Q: What surface of the target does the binder cover?

A: A mostly helical face of an ArsR family transcriptional regulator from Alteraurantiacibacter, where hydrophobic side chains lie among charged and polar ones. The binder is a nanobody. All structures and changes in binding here are computed, not measured.

Q: Here are the sequences, numbered sequentially along each chain rather than by an antibody scheme.

Target: MNESLDPKLDQAFAALSDPTRRAILRQLARGEASVGEIALHHPISQPAISRHLKVLEEAGLVETVRSAQARPRRLRPDGMVRAQRFLDEMAAYWPDRFDRLGQFLEQERDHK

Starting binder: EVQLVESGGGLVQAGGSLRLSCVASGIIPGFNLLAWYRQPPGNERDWVATIIFIFGGPADSVKGRFTVSRDNAKNTLYLQMNSLEPEDTATYYCWDYIRKIWGQGTLVTVSS

Co-folded model of the target and the binder:
Amino acid sequence: MNESLDPKLDQAFAALSDPTRRAILRQLARGEASVGEIALHHPISQPAISRHLKVLEEAGLVETVRSAQARPRRLRPDGMVRAQRFLDEMAAYWPDRFDRLGQFLEQERDHK
Amino acid sequence: EVQLVESGGGLVQAGGSLRLSCVASGIIPGFNLLAWYRQPPGNERDWVATIIFIFGGPADSVKGRFTVSRDNAKNTLYLQMNSLEPEDTATYYCWDYIRKIWGQGTLVTVSS
Repeated sequence: MNESLDPKLDQAFAALSDPTRRAILRQLARGEASVGEIALHHPISQPAISRHLKVLEEAGLVETVRSAQARPRRLRPDGMVRAQRFLDEMAAYWPDRFDRLGQFLEQERDHK
Repeated sequence: EVQLVESGGGLVQAGGSLRLSCVASGIIPGFNLLAWYRQPPGNERDWVATIIFIFGGPADSVKGRFTVSRDNAKNTLYLQMNSLEPEDTATYYCWDYIRKIWGQGTLVTVSS
């Protein structure tokens, strides 16, 4: 298999291009949640949440806990790390620029 | 063997700042997904902050005061805590989503 072609990586970044899906991932970073629990925190319908979760699962970023009642969703860490490593490799090409931008954005509120 | 070691806790007056570190050892570089949690006295562990790619960040309850960052070369996750309040008093833990392990924790005590 050609390692330079990674359809899972393509799916991961496509899945991450949506602000609702990123917000769902932030919620799941706290812990697993059912579709209903996720829908309580978002201003869209439960069927829309289910469609977003399906995209995230197909991209390998989220998984369903099938052994538990209510079938909660949780982060799938191996898929998350795959996408993170690509971004980290790109940041290594410009290490000081990414570090400075990140520090600036995160510390902006703490400066007077 | 994979090990998470937190450091940087201590006693600090309200309004002060601390920077916590979580060093992950025994992990292949770039193969970690780490988060900060805290456990206030007599309470359950609560999620504090996770980096998800270049997004992510602290929980809403500490947004604007806490900043999470990472250094891939050192396999280290940081938590910068500013404007500390007595309710931030807790043991702070590092969590590895991939290996499902906790660090031993570092105690932060904020006095008035």

Each step is compared with the reference, the best design so far. The binder's CDR3 Tyr97 hydrogen-bonds to the backbone of target Ala29 and rests against Pro77. Does Y97R leave affinity intact?

A: No, predicted affinity drops sharply, and no reliable pose emerges. Arginine probably cannot replace the ring's flat contact with the proline.

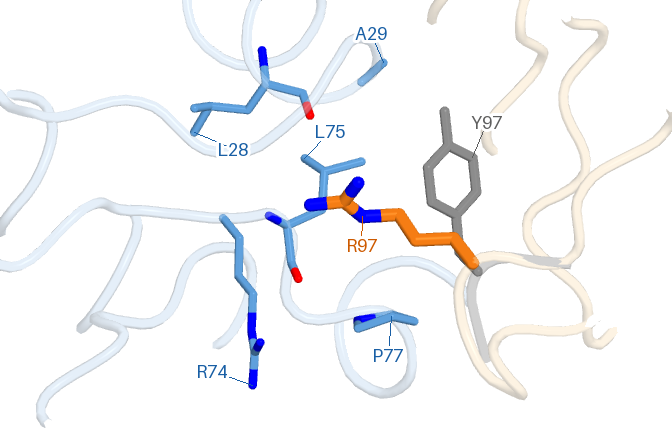
Y97R overlaid on the reference pose near target Ala29 and Pro77, with the old side chain gray, the new one orange and target residues blue. These views use one predicted model apiece and draw its polar contacts as dashes; only those that persist from model to model count as bonds in the text.

Q: Binder Phe53, in CDR2, sits among target Leu16, Met80, Ala83, Gln84 and Leu87. If the reference acquires F53L, which way does binding move?

A: Probably nowhere; the prediction stays about flat, so the reference stands. Leucine touches the same residues, and binder Ile52 gains contact with target Ala29. This largely hydrophobic patch apparently does not require a ring.

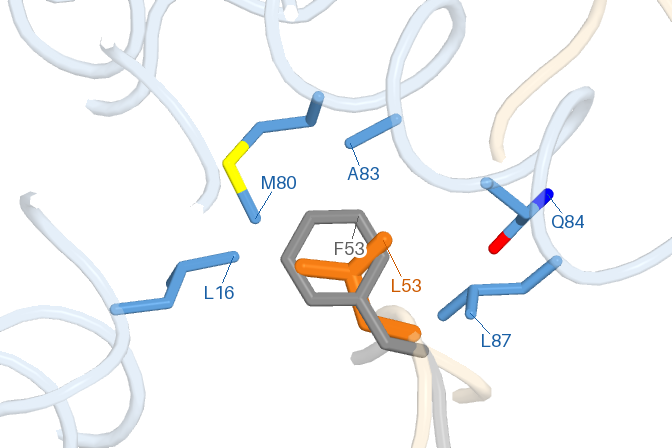
F53L among target Leu16, Met80, Ala83, Gln84 and Leu87.

Q: Binder Gly57, in CDR2, only grazes target Arg26. Does G57N compromise binding?

A: Yes, severely in the prediction, and the binder cannot be placed with confidence. So faint an original contact does not explain the loss.

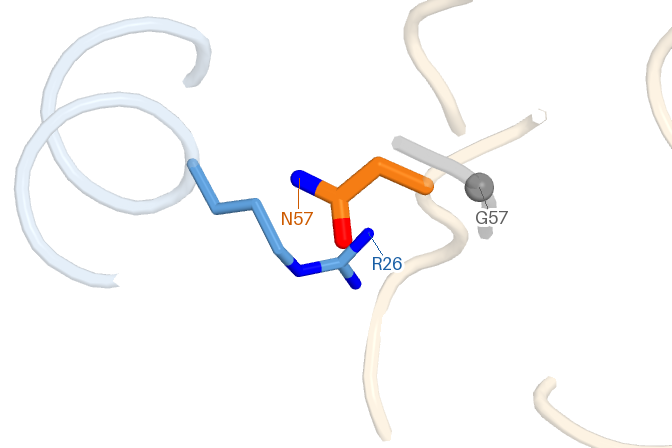
G57N overlaid on the reference pose beside target Arg26.

Q: Binder Pro29, in CDR1, makes no lasting contact with the target. How does P29F stack up against the reference?

A: It is predicted to fall far behind, with no dependable pose. Proline restricts the backbone, so it may matter by shaping the loop.

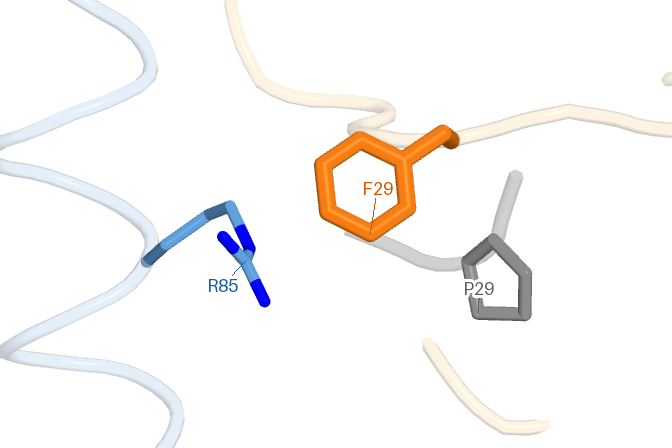
P29F overlaid on the reference pose near target Arg85.

Q: The backbone of binder Asn32, in CDR1, hydrogen-bonds to target Gln84. What is the effect of N32L on affinity?

A: Predicted affinity decreases, and the pose becomes uncertain. Leucine could in principle keep a backbone bond, so the polar side chain may help position the loop.

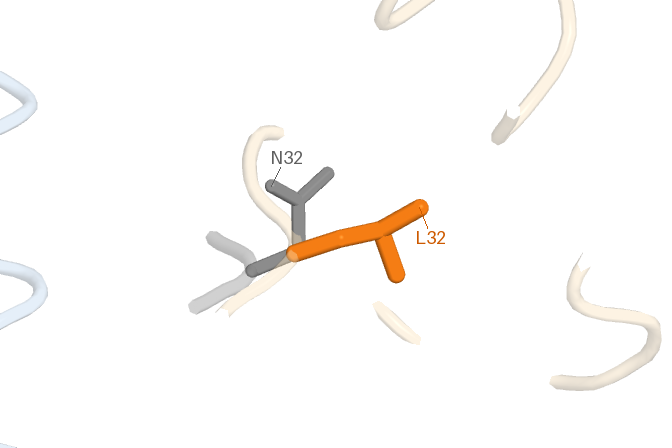
N32L, with no target residue close enough to be drawn.

Q: Take binder Pro29, without a steady contact, together with Phe53, on the target patch around Leu16 and Leu87. Does P29A/F53Y leave affinity intact?

A: No, computed affinity falls steeply, and no trustworthy pose remains. A looser loop or a hydroxyl in a greasy site could be responsible; this step cannot separate them.

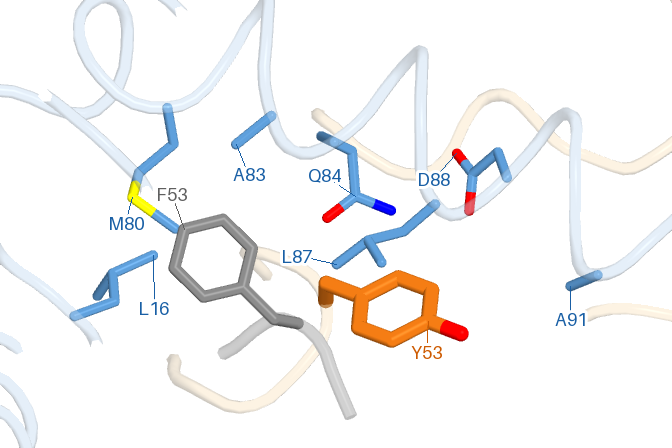
F53Y, from P29A/F53Y, near target Leu16, Met80, Gln84 and Leu87.

Q: Binder Gly30, in CDR1, brushes target Val81 and Arg85. Suppose the reference acquires G30R: where does binding go?

A: Downward, the prediction says, with the placement unresolved. The loop may need glycine's flexibility or small size, and a positive charge near target Arg85 could add repulsion.

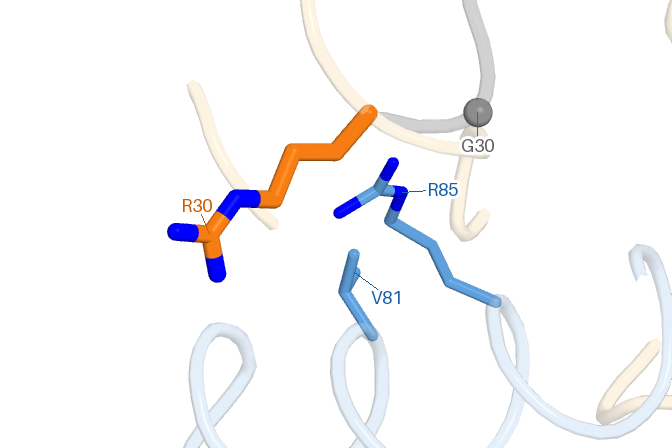
G30R overlaid on the reference pose near target Val81 and Arg85.

Q: Neither Pro29 nor CDR2's Ile54 in the binder touches the target consistently. Does P29V/I54F compromise binding?

A: Yes, the predicted loss is large, and no pose is convincing. Every replacement of Pro29 has fared badly, which fits a structural role, though I54F may contribute here.

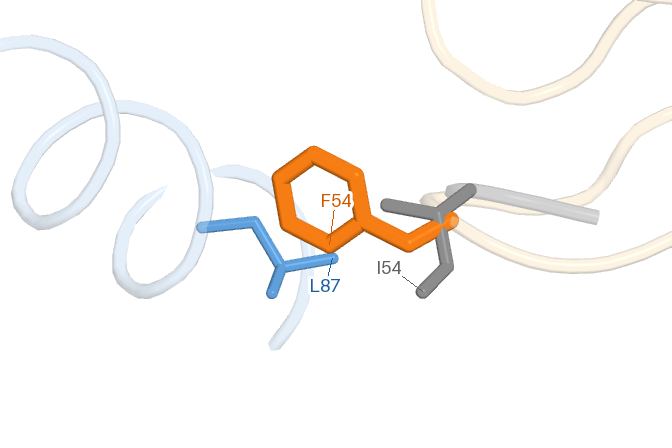
I54F, from P29V/I54F, near target Leu87.

Q: Back to binder Phe53, nestled against target Leu16, Met80 and their neighbors. How does F53Y alone stack up?

A: Behind the reference in predicted binding, without a settled pose. The patch probably accommodates a hydroxyl poorly. The loss is smaller than with P29A/F53Y, suggesting that P29A does harm of its own.

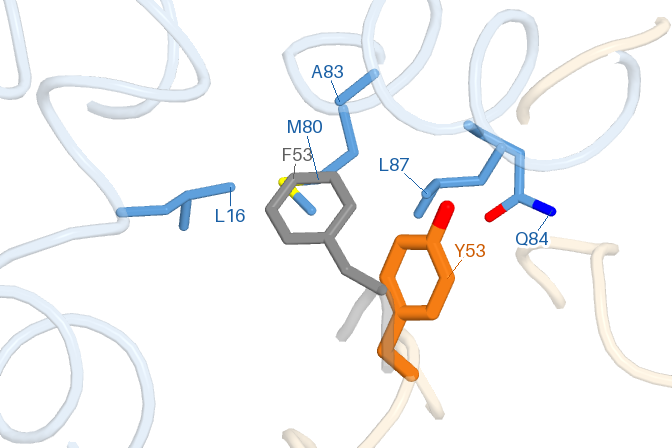
F53Y among target Leu16, Met80, Ala83, Gln84 and Leu87.

Q: Binder Tyr97 bonds to the target's Ala29 backbone and leans on Pro77. Evaluate the effect of Y97M.

A: Computed affinity decreases, though less than with arginine, and the pose is unreliable. Methionine offers hydrophobic surface but neither ring nor hydroxyl, so it may be only a partial substitute.

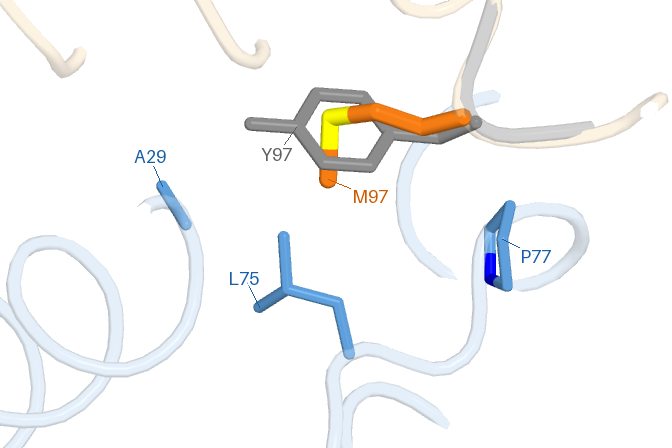
Y97M overlaid on the reference pose near target Ala29, Leu75 and Pro77.

Q: Binder Phe31, in CDR1, lies against target Arg85. Does F31V leave affinity intact?

A: No, predicted affinity drops, and no clear binding mode appears. Valine is probably too short to cover the arginine as an aromatic ring can.

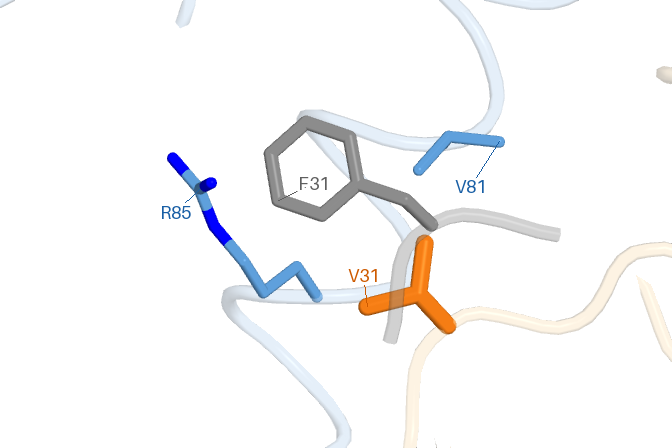
F31V near target Val81 and Arg85.

Q: Binder Gly57 skims target Arg26, while CDR3's Ile98 contacts target Pro77 and Val81. With G57D/I98L, which way would binding move?

A: Upward in the prediction, and this variant becomes the reference. The pose shifts: Asp57 lies against target Arg22 and forms a salt bridge with it, while Leu98 only lightly touches target Leu75 and Met80.

Binder Asn32 trades its backbone bond for packing against target Met80 and Gln84, binder Trp47 moves from target Arg30 to Arg26, and binder Phe31 leaves target Arg85. The salt bridge is a plausible cause, since neutral asparagine at 57 fared badly, but neither mutation is tested alone.

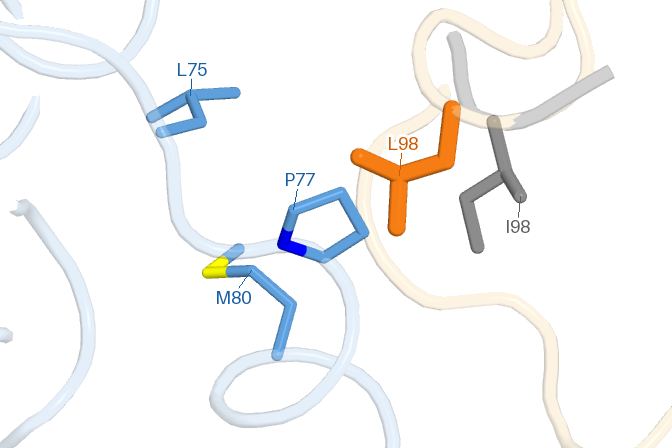
I98L near target Leu75, Pro77 and Met80, with the old binder overlaid on the new pose.

Q: In this reference, binder Leu33 in CDR1 contacts target Met80, and Thr50 in CDR2 contacts target Arg26. Does L33N/T50R compromise binding?

A: Yes, heavily according to the prediction, leaving no credible pose. Asparagine gives up a hydrophobic contact, and arginine brings positive charge toward an arginine-rich helix. Either could be responsible.

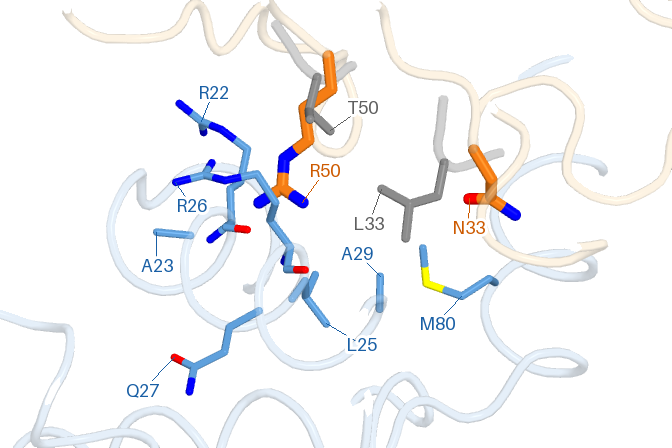
L33N/T50R overlaid on the reference pose near target Arg22, Arg26 and Met80.

Q: Binder Phe55, in CDR2, now touches target Leu16, Ser17, Arg22 and Leu105. How does F55L compare with the reference?

A: Far behind in modelled binding, and its placement is uncertain. The broad ring probably spans this site and lies along the arginine in a way leucine cannot.

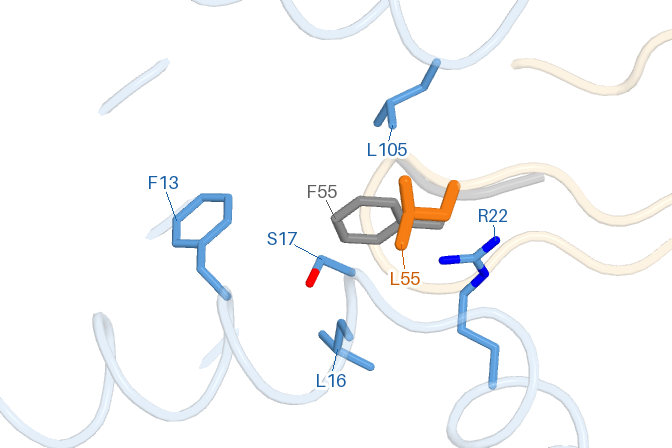
F55L overlaid on the reference pose near target Phe13, Leu16, Ser17, Arg22 and Leu105.

Q: Binder Gly30 now just brushes target Gln84. What does G30I do to affinity?

A: Predicted affinity decreases greatly, with no stable placement. Both charged and hydrophobic replacements lose here, suggesting tight space or a backbone shape that favors glycine.

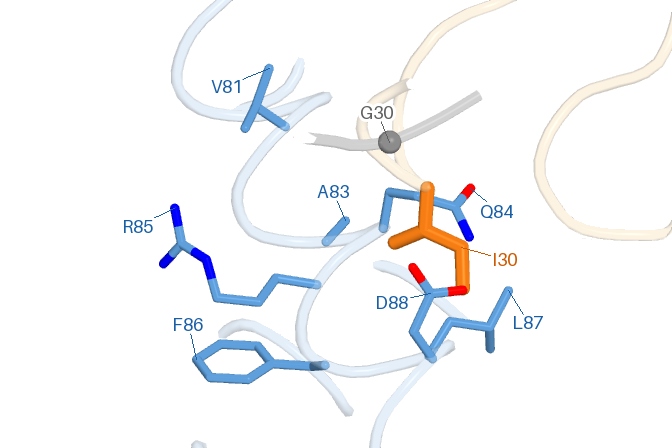
G30I overlaid on the reference pose near target Val81, Gln84 and Arg85.

Q: Binder Phe53 still occupies the target patch around Leu16 and Leu87, and Ile54 now reaches target Leu105. Does F53M/I54Q leave affinity intact?

A: No, expected affinity plunges, and the pose is unresolved. Glutamine makes a hydrophobic position polar, and flexible methionine may fit the patch less well, but their effects cannot be separated.

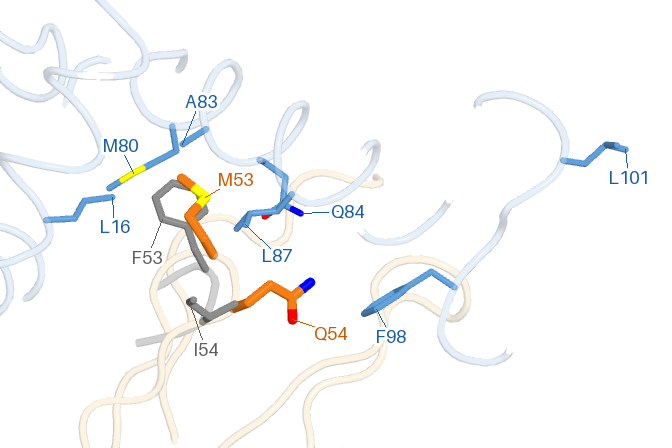
F53M/I54Q near target Leu16, Met80, Leu87, Phe98 and Leu101.

Q: Binder Phe53 contacts target Leu16, Met80, Ala83, Gln84 and Leu87. If the present reference acquires F53L, where does binding move?

A: Upward, by prediction, so the mutation is kept. The pose shifts again, and Leu53 retains those contacts except Met80. Binder Ile52 takes up target Met80, while binder Leu33 leaves it. Binder Ile54 gains target Leu87, and both it and Phe55 lose target Leu105.

The smaller side chain may let CDR2 settle differently. The same mutation was about neutral earlier, so its benefit appears to depend on the G57D/I98L background.

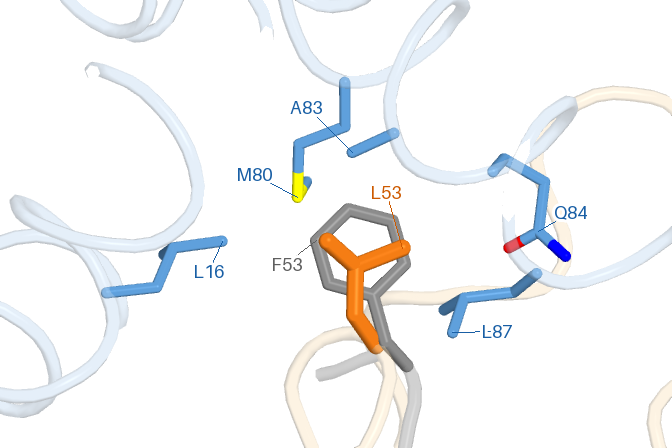
F53L near target Leu16, Met80, Ala83, Gln84 and Leu87.

Q: Which design is best overall?

A: The one carrying F53L/G57D/I98L. It is predicted to bind far better than the start, although its modelled interface is only moderately certain.

Final binder: EVQLVESGGGLVQAGGSLRLSCVASGIIPGFNLLAWYRQPPGNERDWVATIILIFGDPADSVKGRFTVSRDNAKNTLYLQMNSLEPEDTATYYCWDYLRKIWGQGTLVTVSS

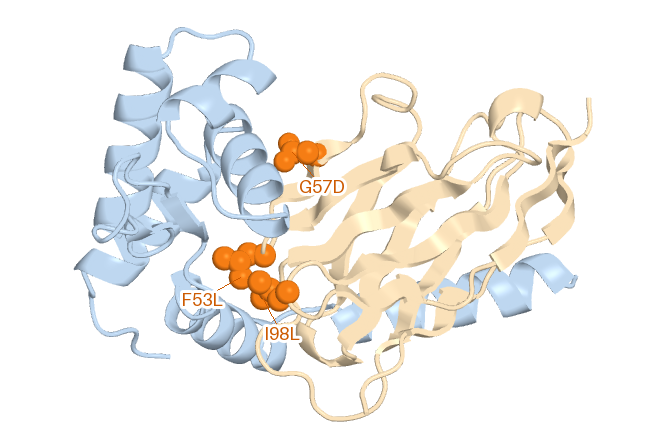
The final complex, with the target pale blue, the binder pale orange and side chains that differ from the start as orange spheres.

Q: What does this target want from a binder?

A: The predictions favor a hydrophobic CDR2 with an acidic residue at its edge. Binder Leu53 covers target Leu16, Ala83, Gln84 and Leu87, flanked by Ile52 and Ile54. Aromatic Phe55 meets target Phe13, Leu16, Ser17 and Arg22, and Asp57 pairs with that arginine.

Around this core, binder Trp47 and Thr50 lie against target Arg26, and polar Asn32 and Arg70 hydrogen-bond to target Gln84. Binder Tyr97 and Leu98 cover target Ala29 and Pro77, respectively. Binder Asp71 sits near target Asp96, a possible repulsion that remains untested.

The predictions also favor keeping the binder's Pro29 and Gly30, probably for loop shape, and the rings at 31 and 97, though those were tested only in the starting design. They disfavor tyrosine at 53, leucine at 32 or 55, asparagine at 57 and, less certainly because the mutations came in pairs, polar residues at 33 or 54 and positive charge at 50.